# Fitting a minibinder to the TonB C-terminal region

A protein surface that mixes hydrophobic side chains, charged groups and an exposed strand edge poses a chemical problem: a binder must cover the greasy parts without leaving the polar ones short of partners. The C-terminal region of TonB from Flavobacterium presents such a site, here to an 82-residue minibinder.

Target sequence: MKVLFCVLLVNISIFGYCQESTRDTIYKIDDVDIKPEFPGGMEKFGRFMVKNFRFPDERIKGKVISVFVIEKDGYISEIEIIQDAGYGTGEEYTRVLKKSPKWKPGKKNGSPVRTKYMLPLNLNREIHINGNNR

Starting binder: NNEDEDEEEDVYFTYKVKPDLSFRLVDLDSKKYEVSEKLLEEVEKEVKKIAEKYKDVYPGKDFIIQLKVDKDGEIGAAIFKA

Here is the predicted structure of the unmutated complex.
């Protein structure tokens, strides 16, 4: 345990200003054996997003990119918007992600691990159909 | 103008698009209405246009088109990799 702790301290520049969190390793998605997954797959993630996302009134066409951590218990943490489409869409994406149900966590060597997930959304609010013909 | 009350009138469509740009409706959520055939036809015309616009963003991959249609006919779309 002490040797493993010392090795993680050598990599302090990777984790910012917290070198004490050796058990807080966040794996890249390509380094895990089993990738984290929204319950029911990306089709169900789509349903979750469409039910919760409130589009702005402005005519937008843009990409919003979130990065977040899927925790060992499957809950999302450490949400960061690294690209925003304006008009509050970054804040809205964050709000919706905070409502997420548990994901299946990523796994390494048979154990759940913290995994970094990057999820781009392409937003388009330039579309109008002729009236509401419901 | 009852902006806060309009959420229940929104209709939500989820389409899965294949690399050949064929698509299918995989989820429909309408709390207040049965969705008319006319609305579905209009929505699928837009889905075809969106699929063409985003085909090169996800080359060779399936992708999801999420649509929210409000009571005024305005569409918000979110597109992402399946």
């Amino acid at each position: 345990m002490k040797v493993l702790f010392c090795v993680l301290l050598v990599n302090i520049s990777i984790f910012g200003y917290c070198q004490e969190s050796t058990r807080d390793t966040i794996y890249k998605i390509d380094d895990v054996d089993i990738k984290p997954e929204f319950p029911g797959g990306m089709e169900k993630f789509g349903r979750f997003m469409v039910k919760n996302f409130r589009f702005p009134d402005e005519r937008i066409k843009g990409k919003v990119i979130s990065v977040f951590v899927i925790e060992k218990d499957g809950y999302i943490s450490e949400i960061e918007i690294i690209q925003d489409a304006g008009y509050g869409t970054g804040e809205e994406y964050t709000r919706v992600l905070k409502k997420s149900p548990k994901w299946k966590p990523g796994k390494k060597n048979g154990s759940p691990v913290r995994t970094k997930y990057m999820l781009p959304l392409n937003l388009n609010r330039e579309i109008h159909i002729n009236g509401n013909n419901r | 103008n009852n902006e806060d009350e309009d959420e229940e009138e929104d209709v939500y469509f989820t389409y899965k698009v294949k690399p050949d740009l064929s698509f299918r409706l995989v989820d429909l959520d309408s709390k207040k209405y049965e969705v008319s055939e006319k609305l579905l036809e209009e929505v699928e015309k837009e889905v075809k246009k969106i699929a063409e616009k985003y085909k090169d963003v996800y080359p060779g991959k399936d992708f999801i088109i999420q649509l929210k249609v409000d009571k005024d006919g305005e569409i918000g779309a979110a597109i992402f990799k399946a």

All structures and effects described here are computed predictions, evaluated at the interface rather than measured.

Initially, the binder's fourth strand pairs with the target backbone between N122 and I129. Its other strands face the target helix bearing E43, R47 and V50, while its second helix meets the target's tail. Each mutant is compared with the baseline, the best design so far.

## K to F at position 68

Changing K to F at position 68, in the third strand, leaves predicted affinity about level. The lysine only grazes target V50, F53 and F55, whereas the ring rests against target F55 and R125. Losses elsewhere, including the salt bridge from binder D29 to target K51, may cancel this gain. The baseline stands.

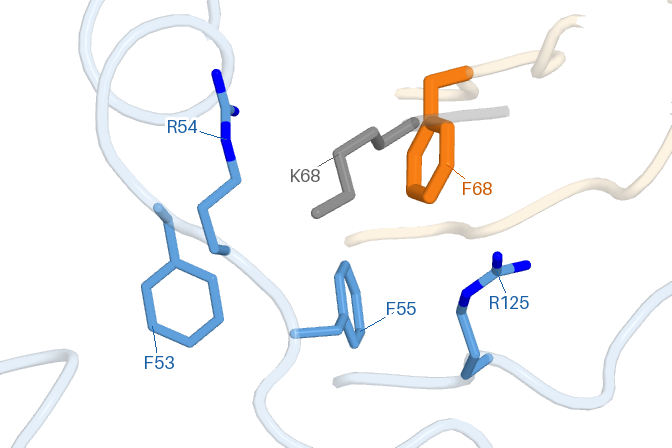
K to F at position 68, with the old side chain gray, the new one orange, and target F53, R54, F55 and R125 blue. Each close-up shows one of several predicted models, with close polar atoms joined by dashes; the description keeps to bonds found in a majority of the models.

## Y to N at position 12 and G to Q at position 76

This mutant combines Y to N at position 12 with G to Q at position 76 and is predicted to bind more weakly. In the baseline, Y12 on the first strand covers target V50 and K51, and G76 on the fourth lies near target F55, N124 and R125. The mutant cannot be placed reliably, and neither mutation can be blamed alone. Both are dropped.

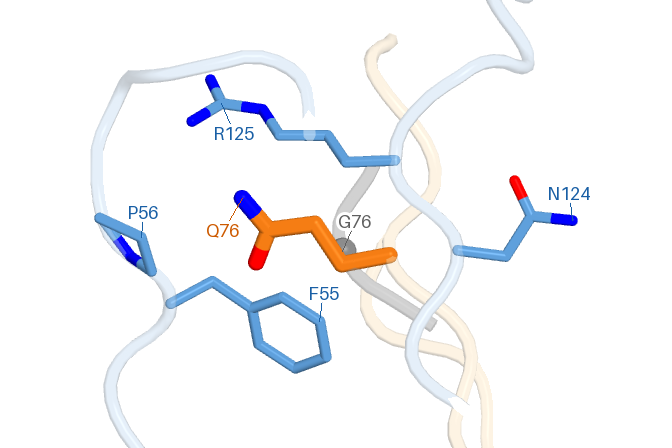
G to Q at position 76, with target F55, P56, N124 and R125.

## L to W at position 39

With L to W at position 39, in the second helix, the modelled interface improves. Both side chains lie against target N133 and R134, but the broad indole may cover the tail more fully. Other contacts rearrange too, with binder V43 replacing E42 against target I129. W39 enters the baseline.

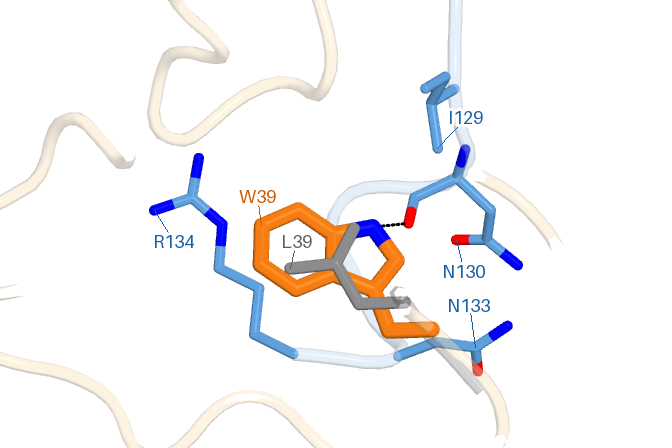
L to W at position 39, the old binder overlaid on the new pose, with target I129, N133 and R134.

## Y to K at position 54

The predicted effect of Y to K at position 54 is strongly negative. The tyrosine, in the second helix, leans on target N122, while the lysine mutant has no dependable binding arrangement. A flexible, charged chain is probably a poor substitute for a flat ring here. Y54 stays.

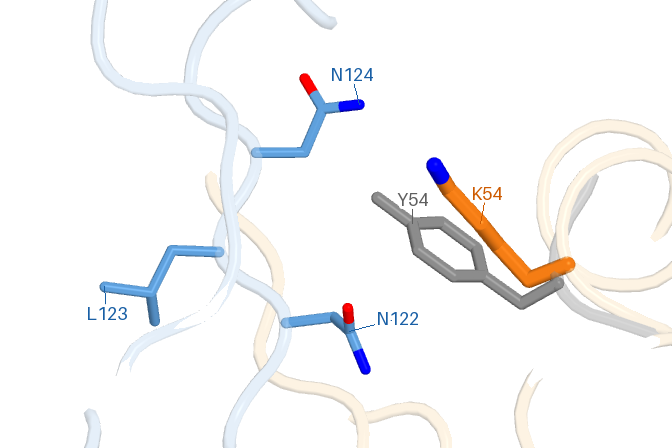
Y to K at position 54, overlaid on the earlier pose, with target N122, L123 and N124.

## G to Y at position 76

Predicted affinity rises sharply with G to Y at position 76. Glycine, lacking a side chain, scarcely reaches the target, but tyrosine extends from the fourth strand onto target F55 and R125. An aromatic ring suits both a phenyl neighbour and arginine's flat, cationic end, which plausibly explains the gain. The earlier glutamine had no ring, although its companion mutation clouds that comparison. Y76 is kept.

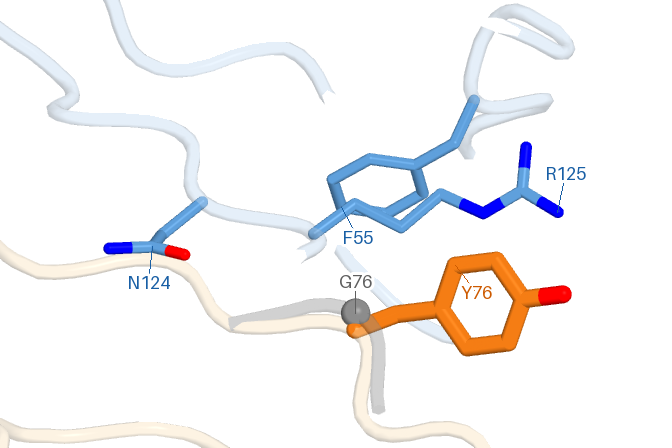
G to Y at position 76, with target F55, N124 and R125.

## K to M at position 53

The mutant with K to M at position 53, in the second helix, is predicted to bind more tightly. The lysine forms a salt bridge with target E126 but also sits near the positive target K61. Neutral methionine merely brushes target K61 and N124, so relief from repulsion seems to outweigh the lost bridge. M53 is carried forward.

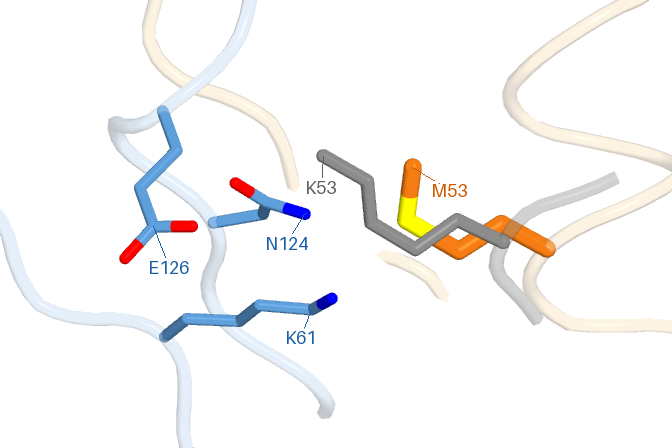
K to M at position 53, with target K61, N124 and E126.

## V to I at position 43

Changing V to I at position 43 has essentially no predicted effect. Either side chain reaches from the second helix to target I129, and the extra carbon finds no new partner. The baseline keeps valine.

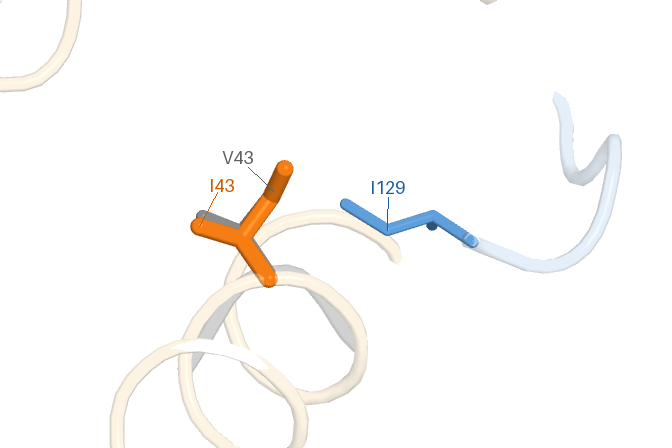
V to I at position 43, with target I129.

## F to V at position 80

With F to V at position 80, the modelled interface deteriorates severely. This fourth-strand phenylalanine nestles among target M42, F45, G46 and L121, spanning helix and strand. Valine loses that packing, and the binder shifts, leaving its V80 backbone hydrogen-bonded to target N122. The ring appears to be an anchor that new backbone bonds cannot replace. F80 is retained.

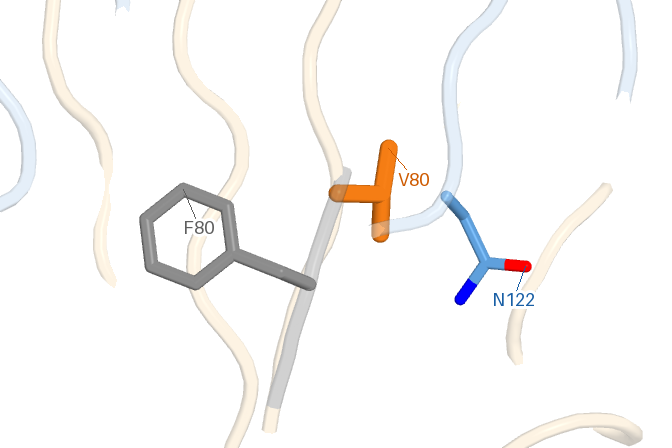
F to V at position 80, the old binder overlaid on the new pose, with target N122.

## Y to T at position 54 and V to D at position 69

Together, Y to T at position 54 and V to D at position 69 make the design far less likely to bind, by the model. Threonine gives up the tyrosine's packing against target N122 and its hydrogen bond to target N124. On the third strand, aspartate turns a marginal contact with target R134 into a salt bridge and a backbone hydrogen bond. Loss of the ring would fit the earlier lysine result, but the two effects are not separated. Neither mutation is kept.

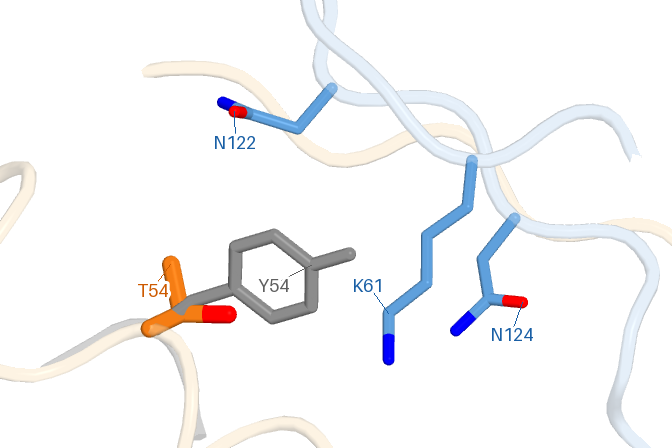
Y to T at position 54, with target K61, N122 and N124.

## K to E at position 16

Predicted affinity falls steeply with K to E at position 16. The first-strand lysine forms a salt bridge with target E43, whereas glutamate puts two negative charges side by side. Exchanging attraction for repulsion is the likely cause, and K16 stays.

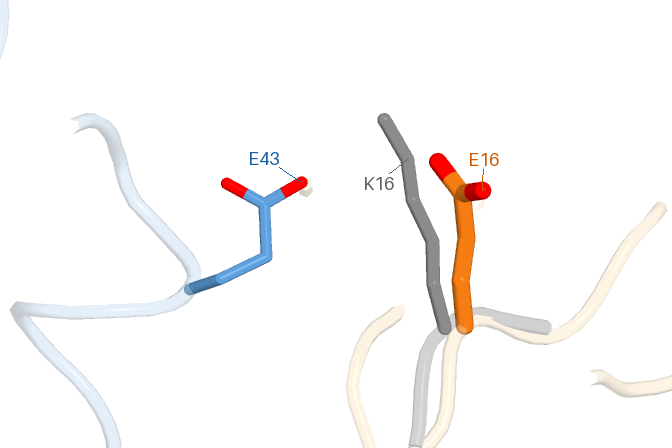
K to E at position 16, with target E43.

## I to V at positions 50 and 75

For I to V at position 50 combined with I to V at position 75, the predicted effect is positive. Binder V50, in the second helix, still meets target I127. Binder V75, in the fourth strand, keeps target I127 and I129 and adds a backbone hydrogen bond to target R125. Binder W39 also gains a hydrogen bond to the backbone of target G131, though binder E74 loses its bridge to target R59. Smaller side chains may let the tail settle better, but the credit belongs to the pair. Both join the baseline.

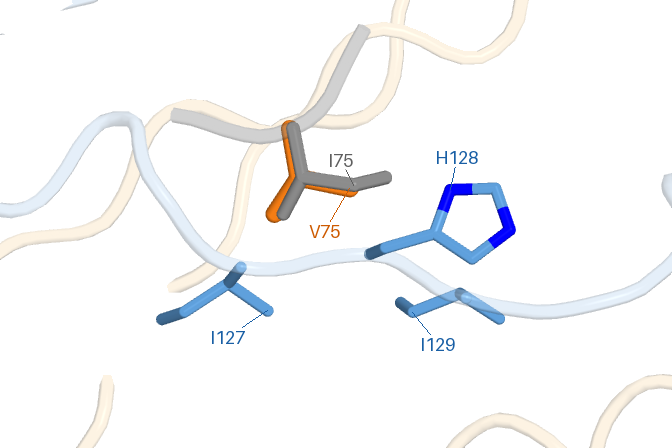
I to V at position 75, with target I127, H128 and I129.

## K to H at position 16

Changing K to H at position 16 leaves predicted binding much the same. A hydrogen bond to target E43 replaces the salt bridge, and binder R24 now pairs with that carboxylate. This compensation may explain why histidine is tolerated where glutamate is not. The baseline keeps lysine.

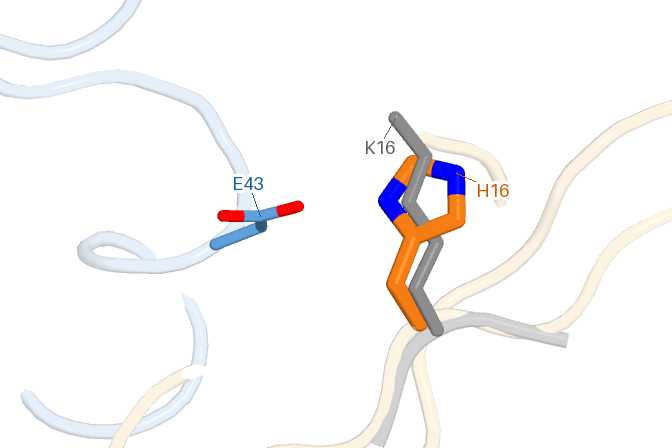
K to H at position 16, with target E43.

## Q to S at position 66

The predicted effect of Q to S at position 66, in the third strand, is neutral. Serine still touches target G46 and V50 but loses glutamine's packing against target R47 and the hydrogen bond to its backbone. Those contacts seem dispensable, or are offset as binder E74 regains target R59. Q66 remains.

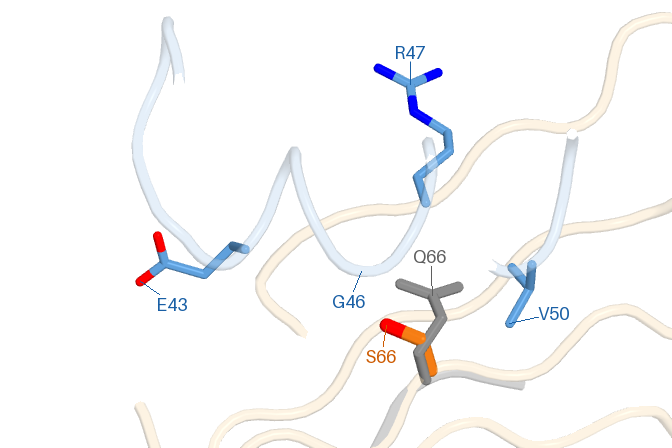
Q to S at position 66, with target E43, G46, R47 and V50.

## D to E at position 29

Predicted affinity holds steady with D to E at position 29, in the second strand. The longer acid keeps the salt bridge to target R47 and adds one to target K51, while binder W39 loses its bond to target G131. Surface ion pairs often add little because water competes for them, which may apply here. The mutation is not adopted.

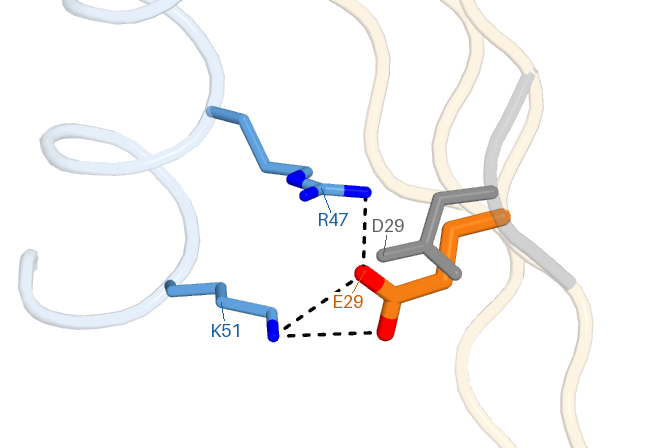
D to E at position 29, with target R47 and K51.

## D to P at position 4 and A to I at position 78

Pairing D to P at position 4 with A to I at position 78 makes little difference to predicted binding. Position 4, in the first helix, has no lasting target contact in either form. On the fourth strand, alanine meets only target L121, whereas isoleucine also reaches target M49, V50, F55 and L123. Hydrogen bonds from binder W39 and K68 disappear, perhaps offsetting the added packing. The baseline is unchanged.

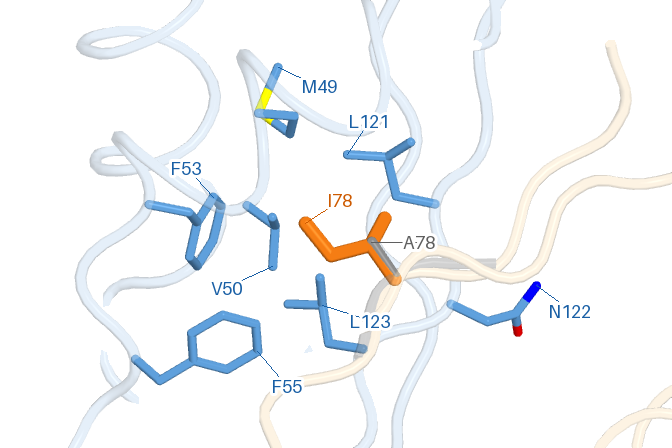
A to I at position 78, with target M49, V50, F55, L121 and L123.

## E to N at position 9 and D to E at position 27

With E to N at position 9 and D to E at position 27, the design is about as likely to bind, by the model. Neither residue at position 9, in the first helix, engages the target steadily. The second-strand acid switches from target R47 to K44, apparently an even trade of salt bridges. Both mutations are set aside.

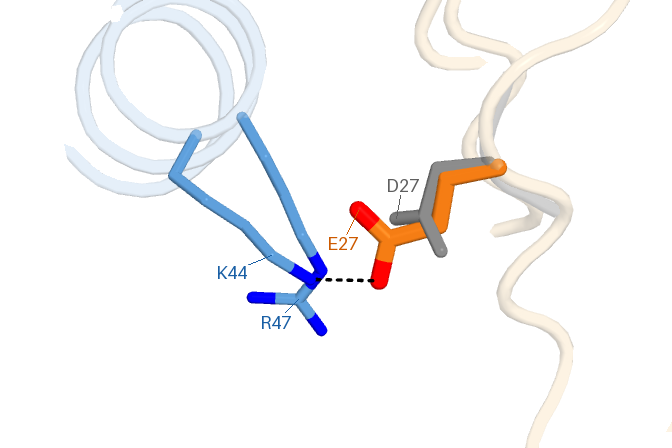
D to E at position 27, with target K44 and R47.

## E to S at position 3 and F to L at position 80

The mutant carrying E to S at position 3 and F to L at position 80 is predicted to bind far more weakly. Position 3, in the first helix, has no stable target partner before or after. The binder shifts, and leucine leaves the phenylalanine's hydrophobic site, only skimming target E58 and R125. Given the valine result, losing the ring is the likelier cause, though this pair does not isolate it. Both are discarded.

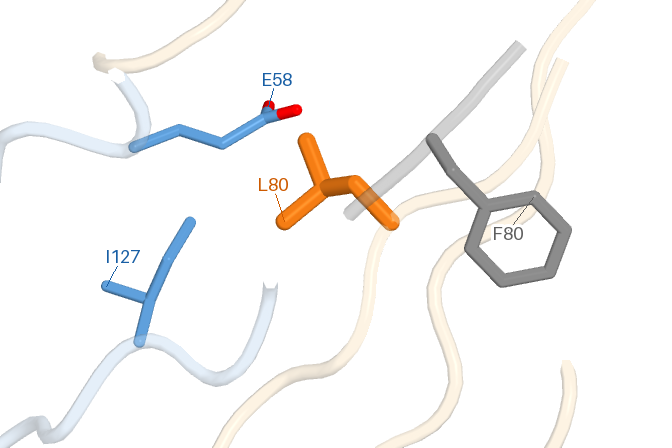
F to L at position 80, the old binder overlaid on the new pose, with target E58 and I127.

## A to I at position 78

On its own, A to I at position 78 leaves predicted affinity about where it was. Isoleucine again reaches beyond target L121 to M49, V50, F55 and L123. Meanwhile binder E46 loses target I127, and binder K68 loses its bond to the backbone of target V50. Local gains may thus be paid for elsewhere. Alanine stays.

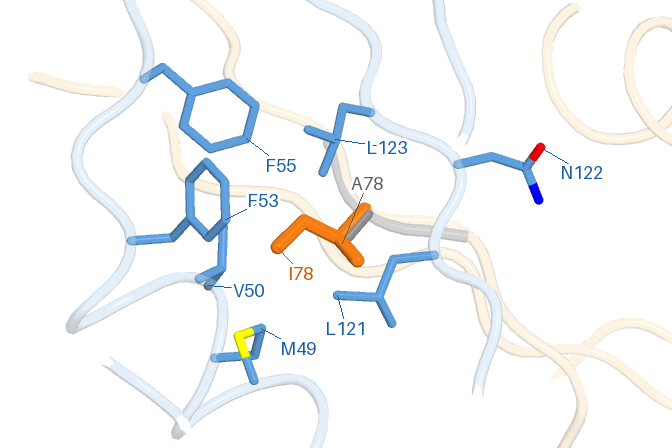
A to I at position 78, with target M49, V50, F55, L121 and L123.

## The resulting design

The best design carries L to W at position 39, I to V at positions 50 and 75, K to M at position 53, and G to Y at position 76. It is predicted to bind far more tightly than the starting binder, and its interface is modelled with confidence.

Final sequence: NNEDEDEEEDVYFTYKVKPDLSFRLVDLDSKKYEVSEKWLEEVEKEVKKVAEMYKDVYPGKDFIIQLKVDKDGEVYAAIFKA

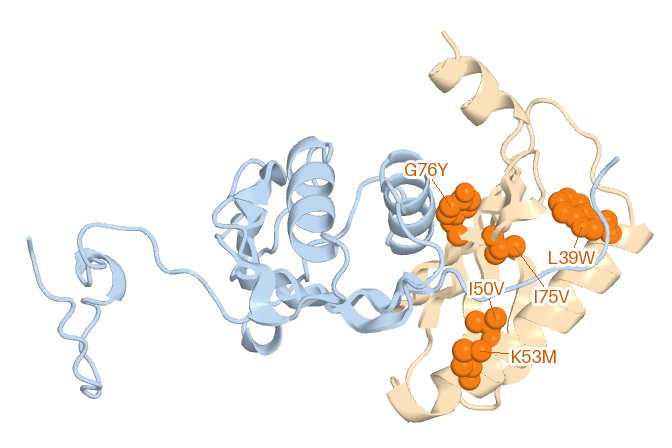
The whole final complex, with the target pale blue, the binder pale orange and the side chains that differ from the start as orange spheres.

## What this target wants from a binder

The predictions favor a binder strand that pairs with the backbone of target N122 and N124, supported by aromatic side chains. Binder F80 sits among target M42, F45, G46 and L121, binder Y76 covers target F55 and R125, and binder Y54 meets target N122 and N124. Along the target's tail, they favor tryptophan at binder position 39 and, taken together, valines at 50 and 75.

Charge preferences are local. Binder position 16 does best with a positive or hydrogen-bond-donating side chain facing target E43, while position 53, near target K61, fares better with neutral methionine than with lysine.

The models argue against an acid at binder position 16 and against removing the rings at 54 and 80. Extra hydrophobic bulk at 43, 68 or 78, or another salt bridge from 29, brings no clear predicted gain.